Side-chain requirements for a nanobody against an archaeal winged helix protein

A largely helical surface that mixes hydrophobic and charged side chains poses a double problem: a binder must cover the nonpolar patches without leaving nearby charges buried and unpaired. The target here was such a surface, on a winged helix DNA-binding domain-containing protein from a Candidatus Aenigmatarchaeota archaeon. All structures and binding effects described were predicted by computation, and none was measured in the laboratory.

Target sequence: MEAWPGFDRVVHEPVKFLILESLYTQEMSFSNLLHSLQKSMKNLSSGNLAGHLRYLERAGYINSRRWFEGRKPSVRYTISELGKRKFEEYVSGRSLDLKNRFA

Starting nanobody: DVQLVESGGGLVQPGGSLRLSCAASESILRINIMAWYRQGPGEQRELVAVIDREGNTDYADSVKGRFTISRDNAKNMVYLLMSNLRPEDTAVYYCNRLGFLPWGQGTQVTVSS

The two are predicted to dock like this:
Amino acid sequence: MEAWPGFDRVVHEPVKFLILESLYTQEMSFSNLLHSLQKSMKNLSSGNLAGHLRYLERAGYINSRRWFEGRKPSVRYTISELGKRKFEEYVSGRSLDLKNRFA
Amino acid sequence: DVQLVESGGGLVQPGGSLRLSCAASESILRINIMAWYRQGPGEQRELVAVIDREGNTDYADSVKGRFTISRDNAKNMVYLLMSNLRPEDTAVYYCNRLGFLPWGQGTQVTVSS
């Protein structure tokens, strides 16, 4: 595996990348994230997604807020400032390296 | 939505033109450099054109002057306008975040006399 400036093992993981990209412009619920990612990753389970979200939250890449709507627990996820910076650095570094292949 | 959807391929005679379309989301377009790749029969997938977030473009030598990549952020679209097509342009064309998985299904372009 080769690295480039801005490489980040967390962002490099495909499911985590898609989570961060989805949250880059908007807050999302668990179910909206699951449905969105399943369009490209049909085999993604809710348990697997939950594991990725837990990891990202513990690592400081995303935040969550939790409450109850009546008896139903609710959660919303947002990208953190750290997560946004790491994502941007990863994409910029990777893309610049690949783009320079034309030069 | 994380899915990229390519369309607009078809059968065309040498010298003809086609415009390929790629539907993307706002999130994809705001953060990523977008690219078109192609894969001919028995060949490796190769980078054809790139467009960055500011609209700057670059192309493989084999398509310079014939192909134009563009983006429309208001419509969440990326395009590849292909002109003066040649038989060697025959391939499945893929829209992608510059080199990152996942890949879409692609759209077939066939140039034959």

Residues were numbered sequentially along each chain, without an antibody numbering scheme. Each candidate was built from and compared with the reference, the best design up to that point.

Aspartate in place of Gly99, in the binder's CDR3, was predicted to strengthen binding greatly. The glycine had made a backbone hydrogen bond to target Arg94, whereas the aspartate formed a salt bridge with target Arg101. A carboxylate probably suited this arginine-bearing stretch of helix. The candidate became the reference.

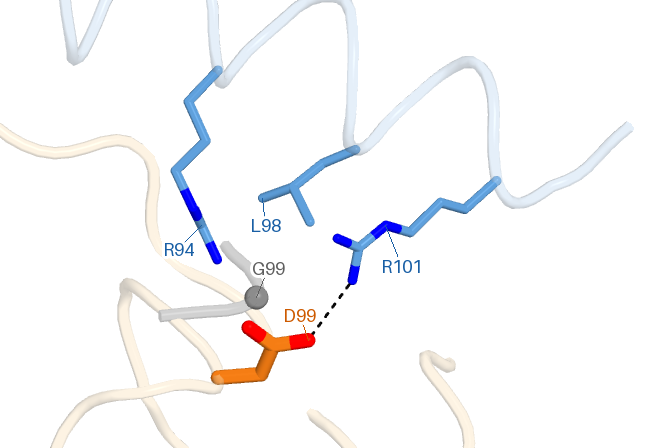
Aspartate in place of Gly99 near target Arg94, Leu98 and Arg101, with the old residue gray, the new one orange and target residues blue. Throughout, dashed lines are the polar contacts of just the one model drawn; the text follows the consensus of the predictions, so the two can differ.

With methionine in place of Ile33, in CDR1, the modelled interaction became much weaker. Isoleucine had packed against target Ser95 and Leu98, but the variant could not be placed reliably on the target. A longer, unbranched side chain may have fitted this spot poorly.

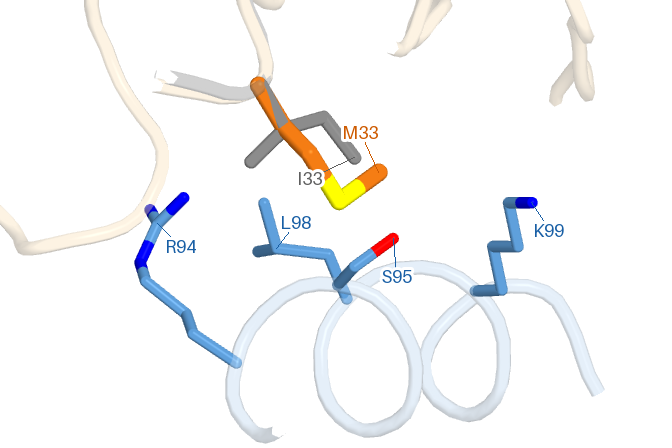
Methionine in place of Ile33, laid onto the reference pose beside target Arg94, Ser95, Leu98 and Lys99.

Asparagine in place of Ile28, also in CDR1, was predicted to be tolerated, with no clear gain. The residue's contact moved from target Glu21 to Thr25, and binder Glu26 replaced Asp1 as the salt-bridge partner of target Lys39. These exchanges may have balanced out, and the reference kept isoleucine.

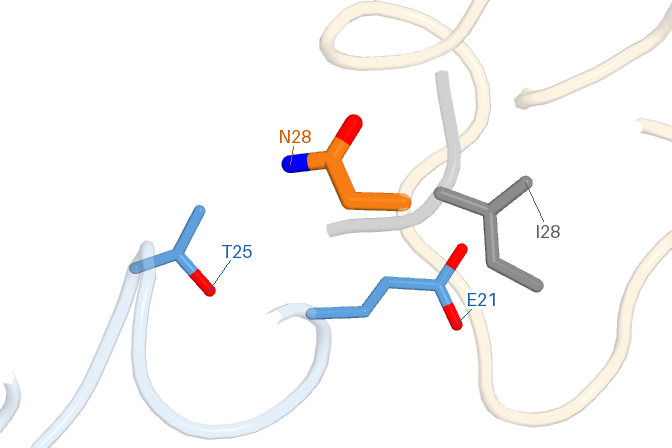
Asparagine in place of Ile28, with target Glu21 and Thr25.

In CDR3, glutamine in place of Phe100 was predicted to be severely damaging. The ring had lain against target His12, Pro14, Phe17 and Tyr90, and no dependable pose emerged without it. A flexible amide was presumably a poor match for this ring-rich patch.

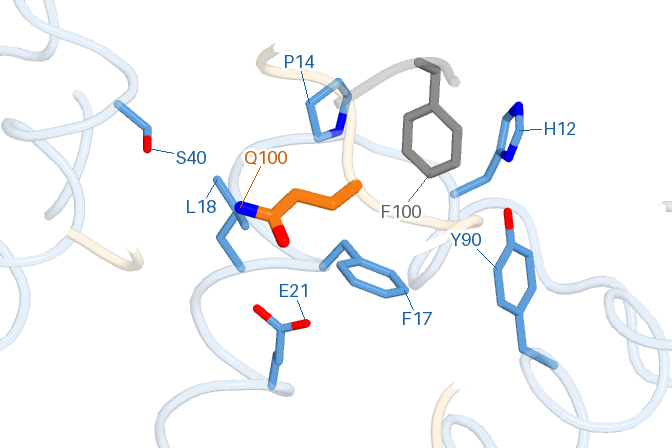
Glutamine in place of Phe100, overlaid on the reference pose near target His12, Pro14, Phe17 and Tyr90.

Glutamine in place of Val50, in CDR2, was predicted to weaken binding sharply. Valine had touched target Leu98, Lys99 and Phe102, while the variant's binding mode was uncertain. The mutation probably pushed a larger, polar group into a mostly nonpolar contact.

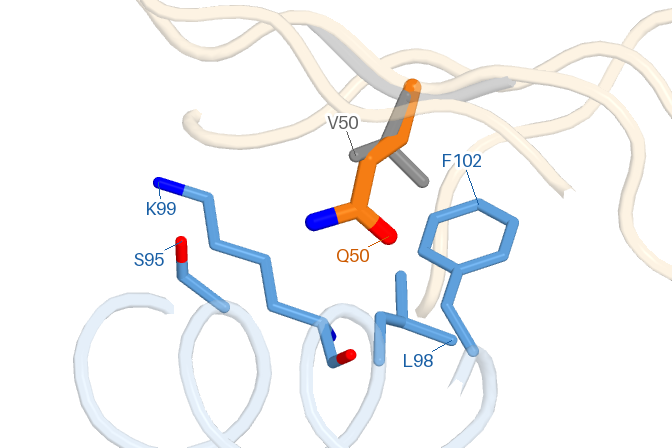
Glutamine in place of Val50, superimposed on the reference pose with target Leu98, Lys99 and Phe102.

Histidine in place of Ile31, in CDR1, left the modelled interaction far weaker. Isoleucine had rested on target Tyr24 and Phe87, and the variant found no convincing placement. These aromatic residues may have preferred an aliphatic neighbor to a polar imidazole.

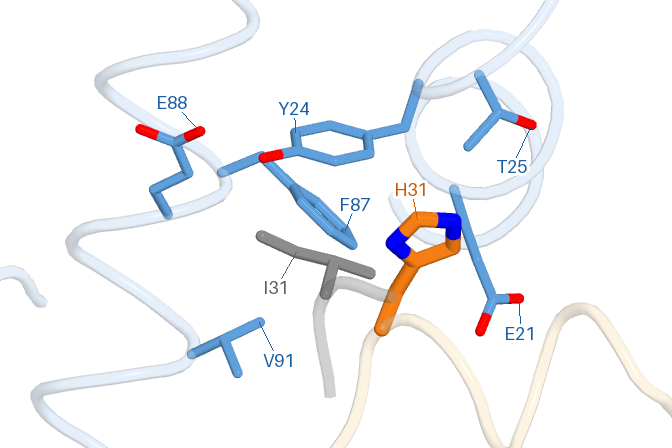
Histidine in place of Ile31, near target Tyr24 and Phe87.

Tyrosine in place of Asn32, the next CDR1 residue, was predicted to be advantageous. Asparagine had offered a hydrogen bond to target Glu21. Tyrosine kept a hydrogen bond to that residue and added packing against Phe17, Glu21 and Val91, so it appeared to serve both the polar and nonpolar parts of the site. Binder Leu98 also gained contacts with target Val91 and Arg94. This candidate, carrying Asp99 and Tyr32, became the reference.

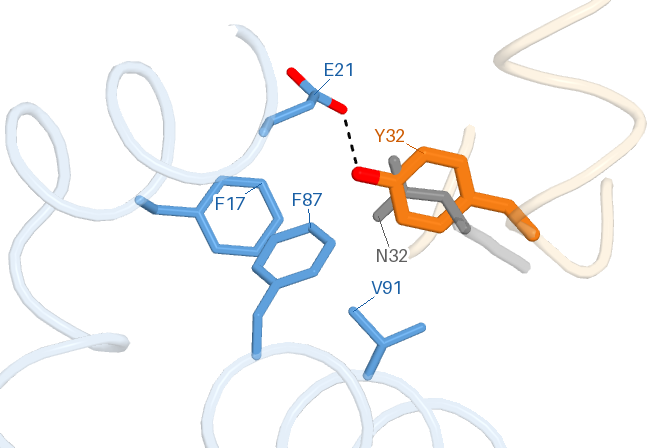
Tyrosine in place of Asn32, among target Phe17, Glu21, Phe87 and Val91.

Serine in place of Asn56, in CDR2, left predicted binding essentially unchanged. Asparagine had no persistent contact and serine only grazed target Lys99, as would be expected at the rim of an interface. The mutation was not retained.

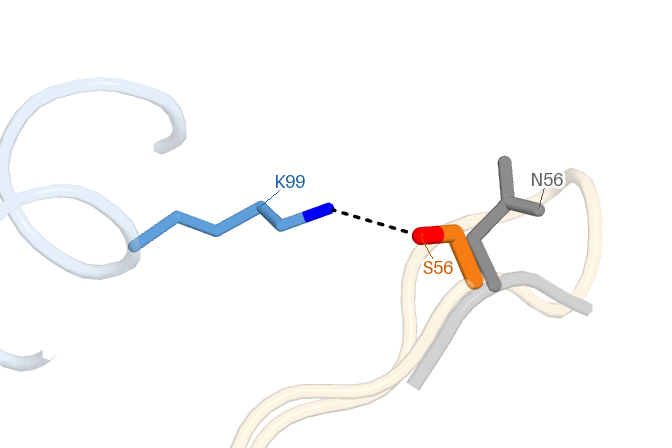
Serine in place of Asn56, with target Lys99.

Glycine in place of the binder's Leu98, in CDR3, was predicted to be highly damaging. Leucine had packed against target Phe17, Val91, Arg94 and Ser95, with a backbone hydrogen bond to Arg94. Glycine merely brushed the target's own Leu98, and binder Phe100 lost touch with target Pro14 and Leu18. In this background, the leucine seemed both to fill space and to steady the loop.

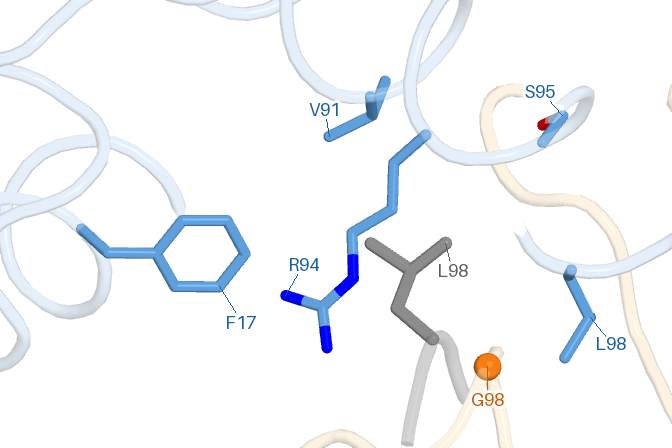
Glycine in place of binder Leu98, facing target Phe17, Val91, Arg94, Ser95 and Leu98.

The modelled interaction became much weaker with tryptophan in place of Asp52, in CDR2. The indole packed against target Leu98, Lys99 and Phe102, but the aspartate's salt bridge to Lys99 was gone, as were the contacts of binder Leu98 with target Val91 and the backbone hydrogen bond to Arg94. The added bulk evidently did not repay these losses.

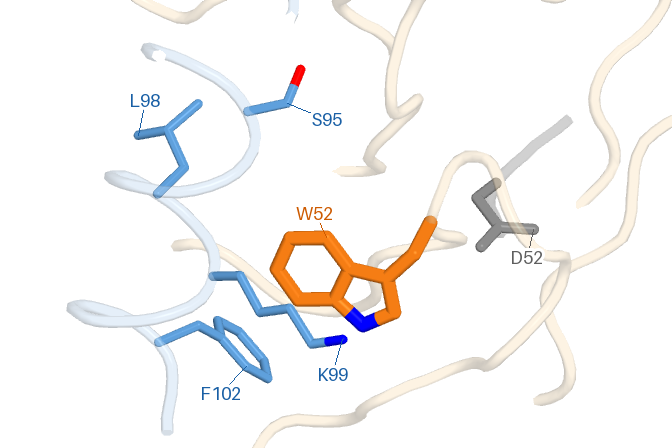
Tryptophan in place of Asp52, beside target Leu98, Lys99 and Phe102.

Leucine in place of Ile33, combined with glycine in place of binder Leu98, was predicted to be tolerated, and the reference stood. Leu33 touched target Ser95 and Lys99, two of isoleucine's three partners, and Gly98 again made little contact. Since the glycine alone had been so costly, Leu33 appeared to compensate. Binder Asp99 gained a salt bridge to target Arg94, but the contacts did not clearly explain the recovery.

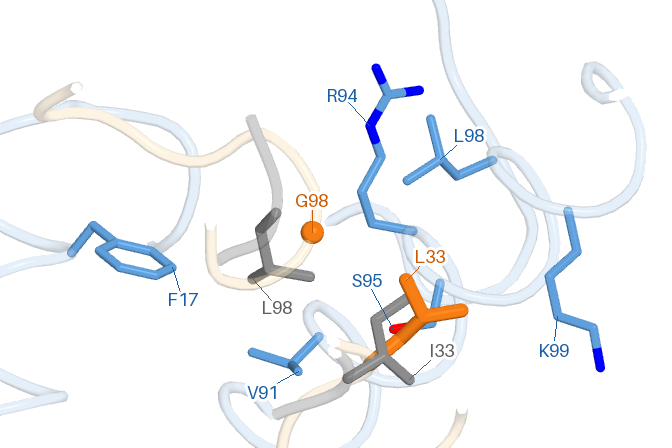
Leucine in place of Ile33 and glycine in place of binder Leu98, with target Phe17, Val91, Arg94, Ser95 and Lys99.

Isoleucine in place of Phe100 was predicted to weaken binding greatly. It kept contact with target Phe17 and reached Arg94, but gave up Pro14 and Leu18. Together with the glutamine result, this suggested that the patch needed a broad aromatic ring and that hydrophobicity alone was insufficient.

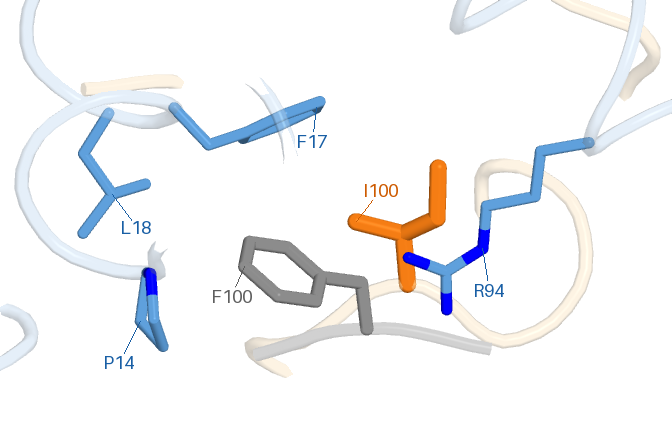
Isoleucine in place of Phe100, with target Pro14, Phe17, Leu18 and Arg94.

With glutamine in place of binder Leu98, the modelled interaction got weaker. Glutamine preserved the backbone hydrogen bond to target Arg94 and the contact with Ser95, and it hydrogen-bonded to the backbone of Val91. However, it lost leucine's packing on Phe17, Val91 and Arg94, which was probably worth more than the new bond.

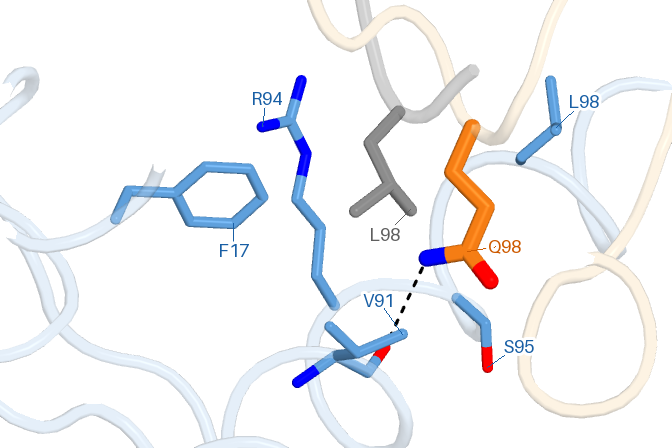
Glutamine in place of binder Leu98, near target Phe17, Val91, Arg94 and Ser95.

Leucine in place of Arg30 in CDR1, together with methionine in place of Leu101 in CDR3, was predicted to be severely damaging. Arg30 had only skimmed target Tyr24 and Thr25, while Leu101 had packed on target Leu18. Neither replacement held a steady contact, and the loss could not be assigned to either mutation alone.

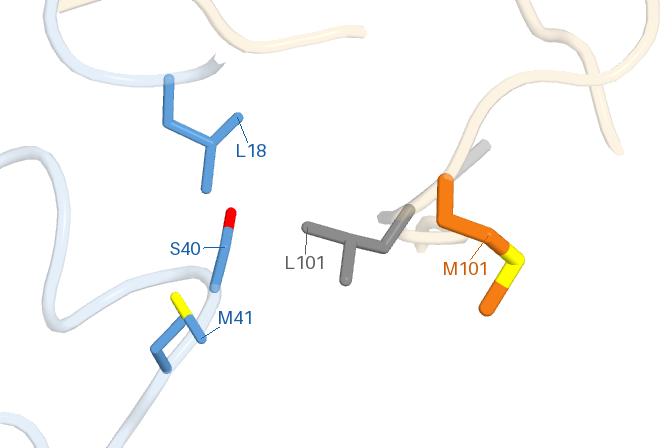
Methionine in place of Leu101, with target Leu18, Ser40 and Met41.

Leucine in place of Ile33, paired with isoleucine in place of Leu101, was predicted to strengthen binding. Leu33 kept the contacts with target Ser95, Leu98 and Lys99, while residue 101 shifted from target Leu18 to Met41, and binder Asp1 gained packing on target Ser36. The isomers may have fitted slightly differently, but their contributions to this gain were not separated. Both were carried into the new reference.

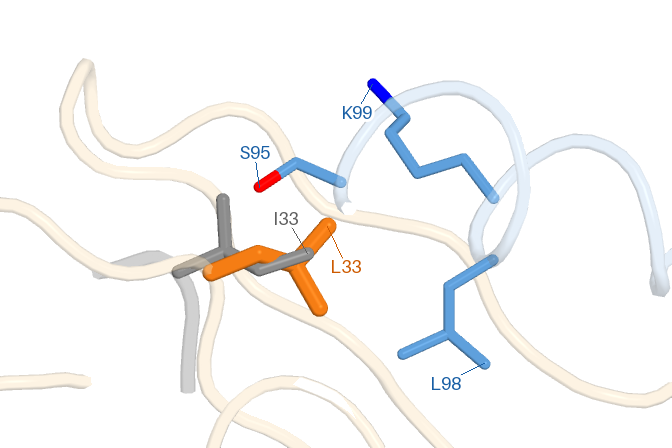
Leucine in place of Ile33, against target Ser95, Leu98 and Lys99.

On this background, glutamine in place of binder Leu98 was again predicted to weaken binding. It hydrogen-bonded to the backbone of target Val91 and touched Ser95 and Leu98, but lost the packing on Phe17, Val91 and Arg94. Binder Tyr32 also lost its packing on target Phe17 and Glu21, hinting that the leucine supported it. The reference was unchanged.

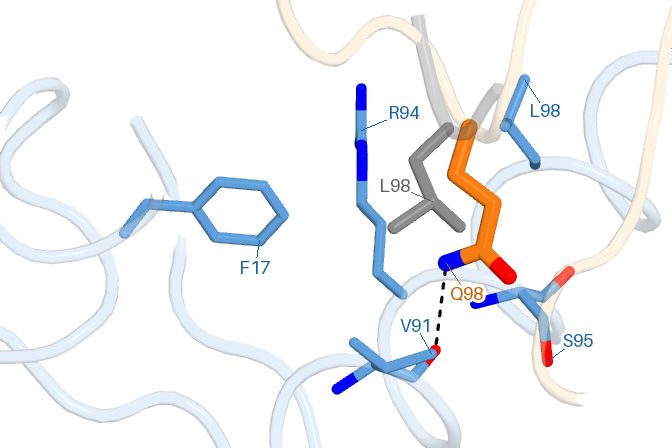
Glutamine in place of binder Leu98, with target Phe17, Val91, Arg94, Ser95 and Leu98.

The best design overall carried Tyr32, Leu33, Asp99 and Ile101. Its interface was modelled with confidence, and it was predicted to bind far more strongly than the starting nanobody.

Final sequence: DVQLVESGGGLVQPGGSLRLSCAASESILRIYLMAWYRQGPGEQRELVAVIDREGNTDYADSVKGRFTISRDNAKNMVYLLMSNLRPEDTAVYYCNRLDFIPWGQGTQVTVSS

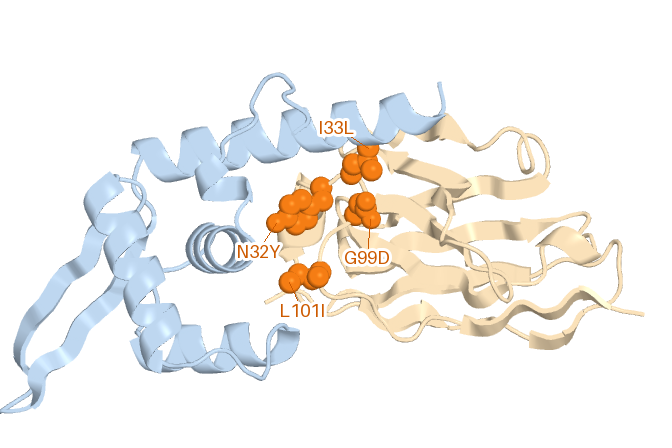
The final complex, with the target pale blue, the binder pale orange and the side chains that differ from the start as orange spheres.

The predictions favored a nonpolar core flanked by matched charges. In that core, they favored binder Phe100 over target Pro14, Phe17 and Leu18, binder Leu98 against target Phe17 and Val91, and binder Tyr32 packing beside it while hydrogen-bonding to target Glu21. Compact aliphatic side chains suited binder position 31 near target Tyr24, position 33 near target Ser95 and Leu98, and position 50 near target Phe102. Carboxylates were preferred at binder positions 52 and 99, facing target Lys99 and Arg101, while binder positions 28 and 56 accepted the small polar residues tried. The models argued against polar replacements at binder positions 31, 50, 98 and 100, methionine at 33, glycine at 98 without a compensating change, removal of the ring at 100, and trading the salt bridge at 52 for bulk.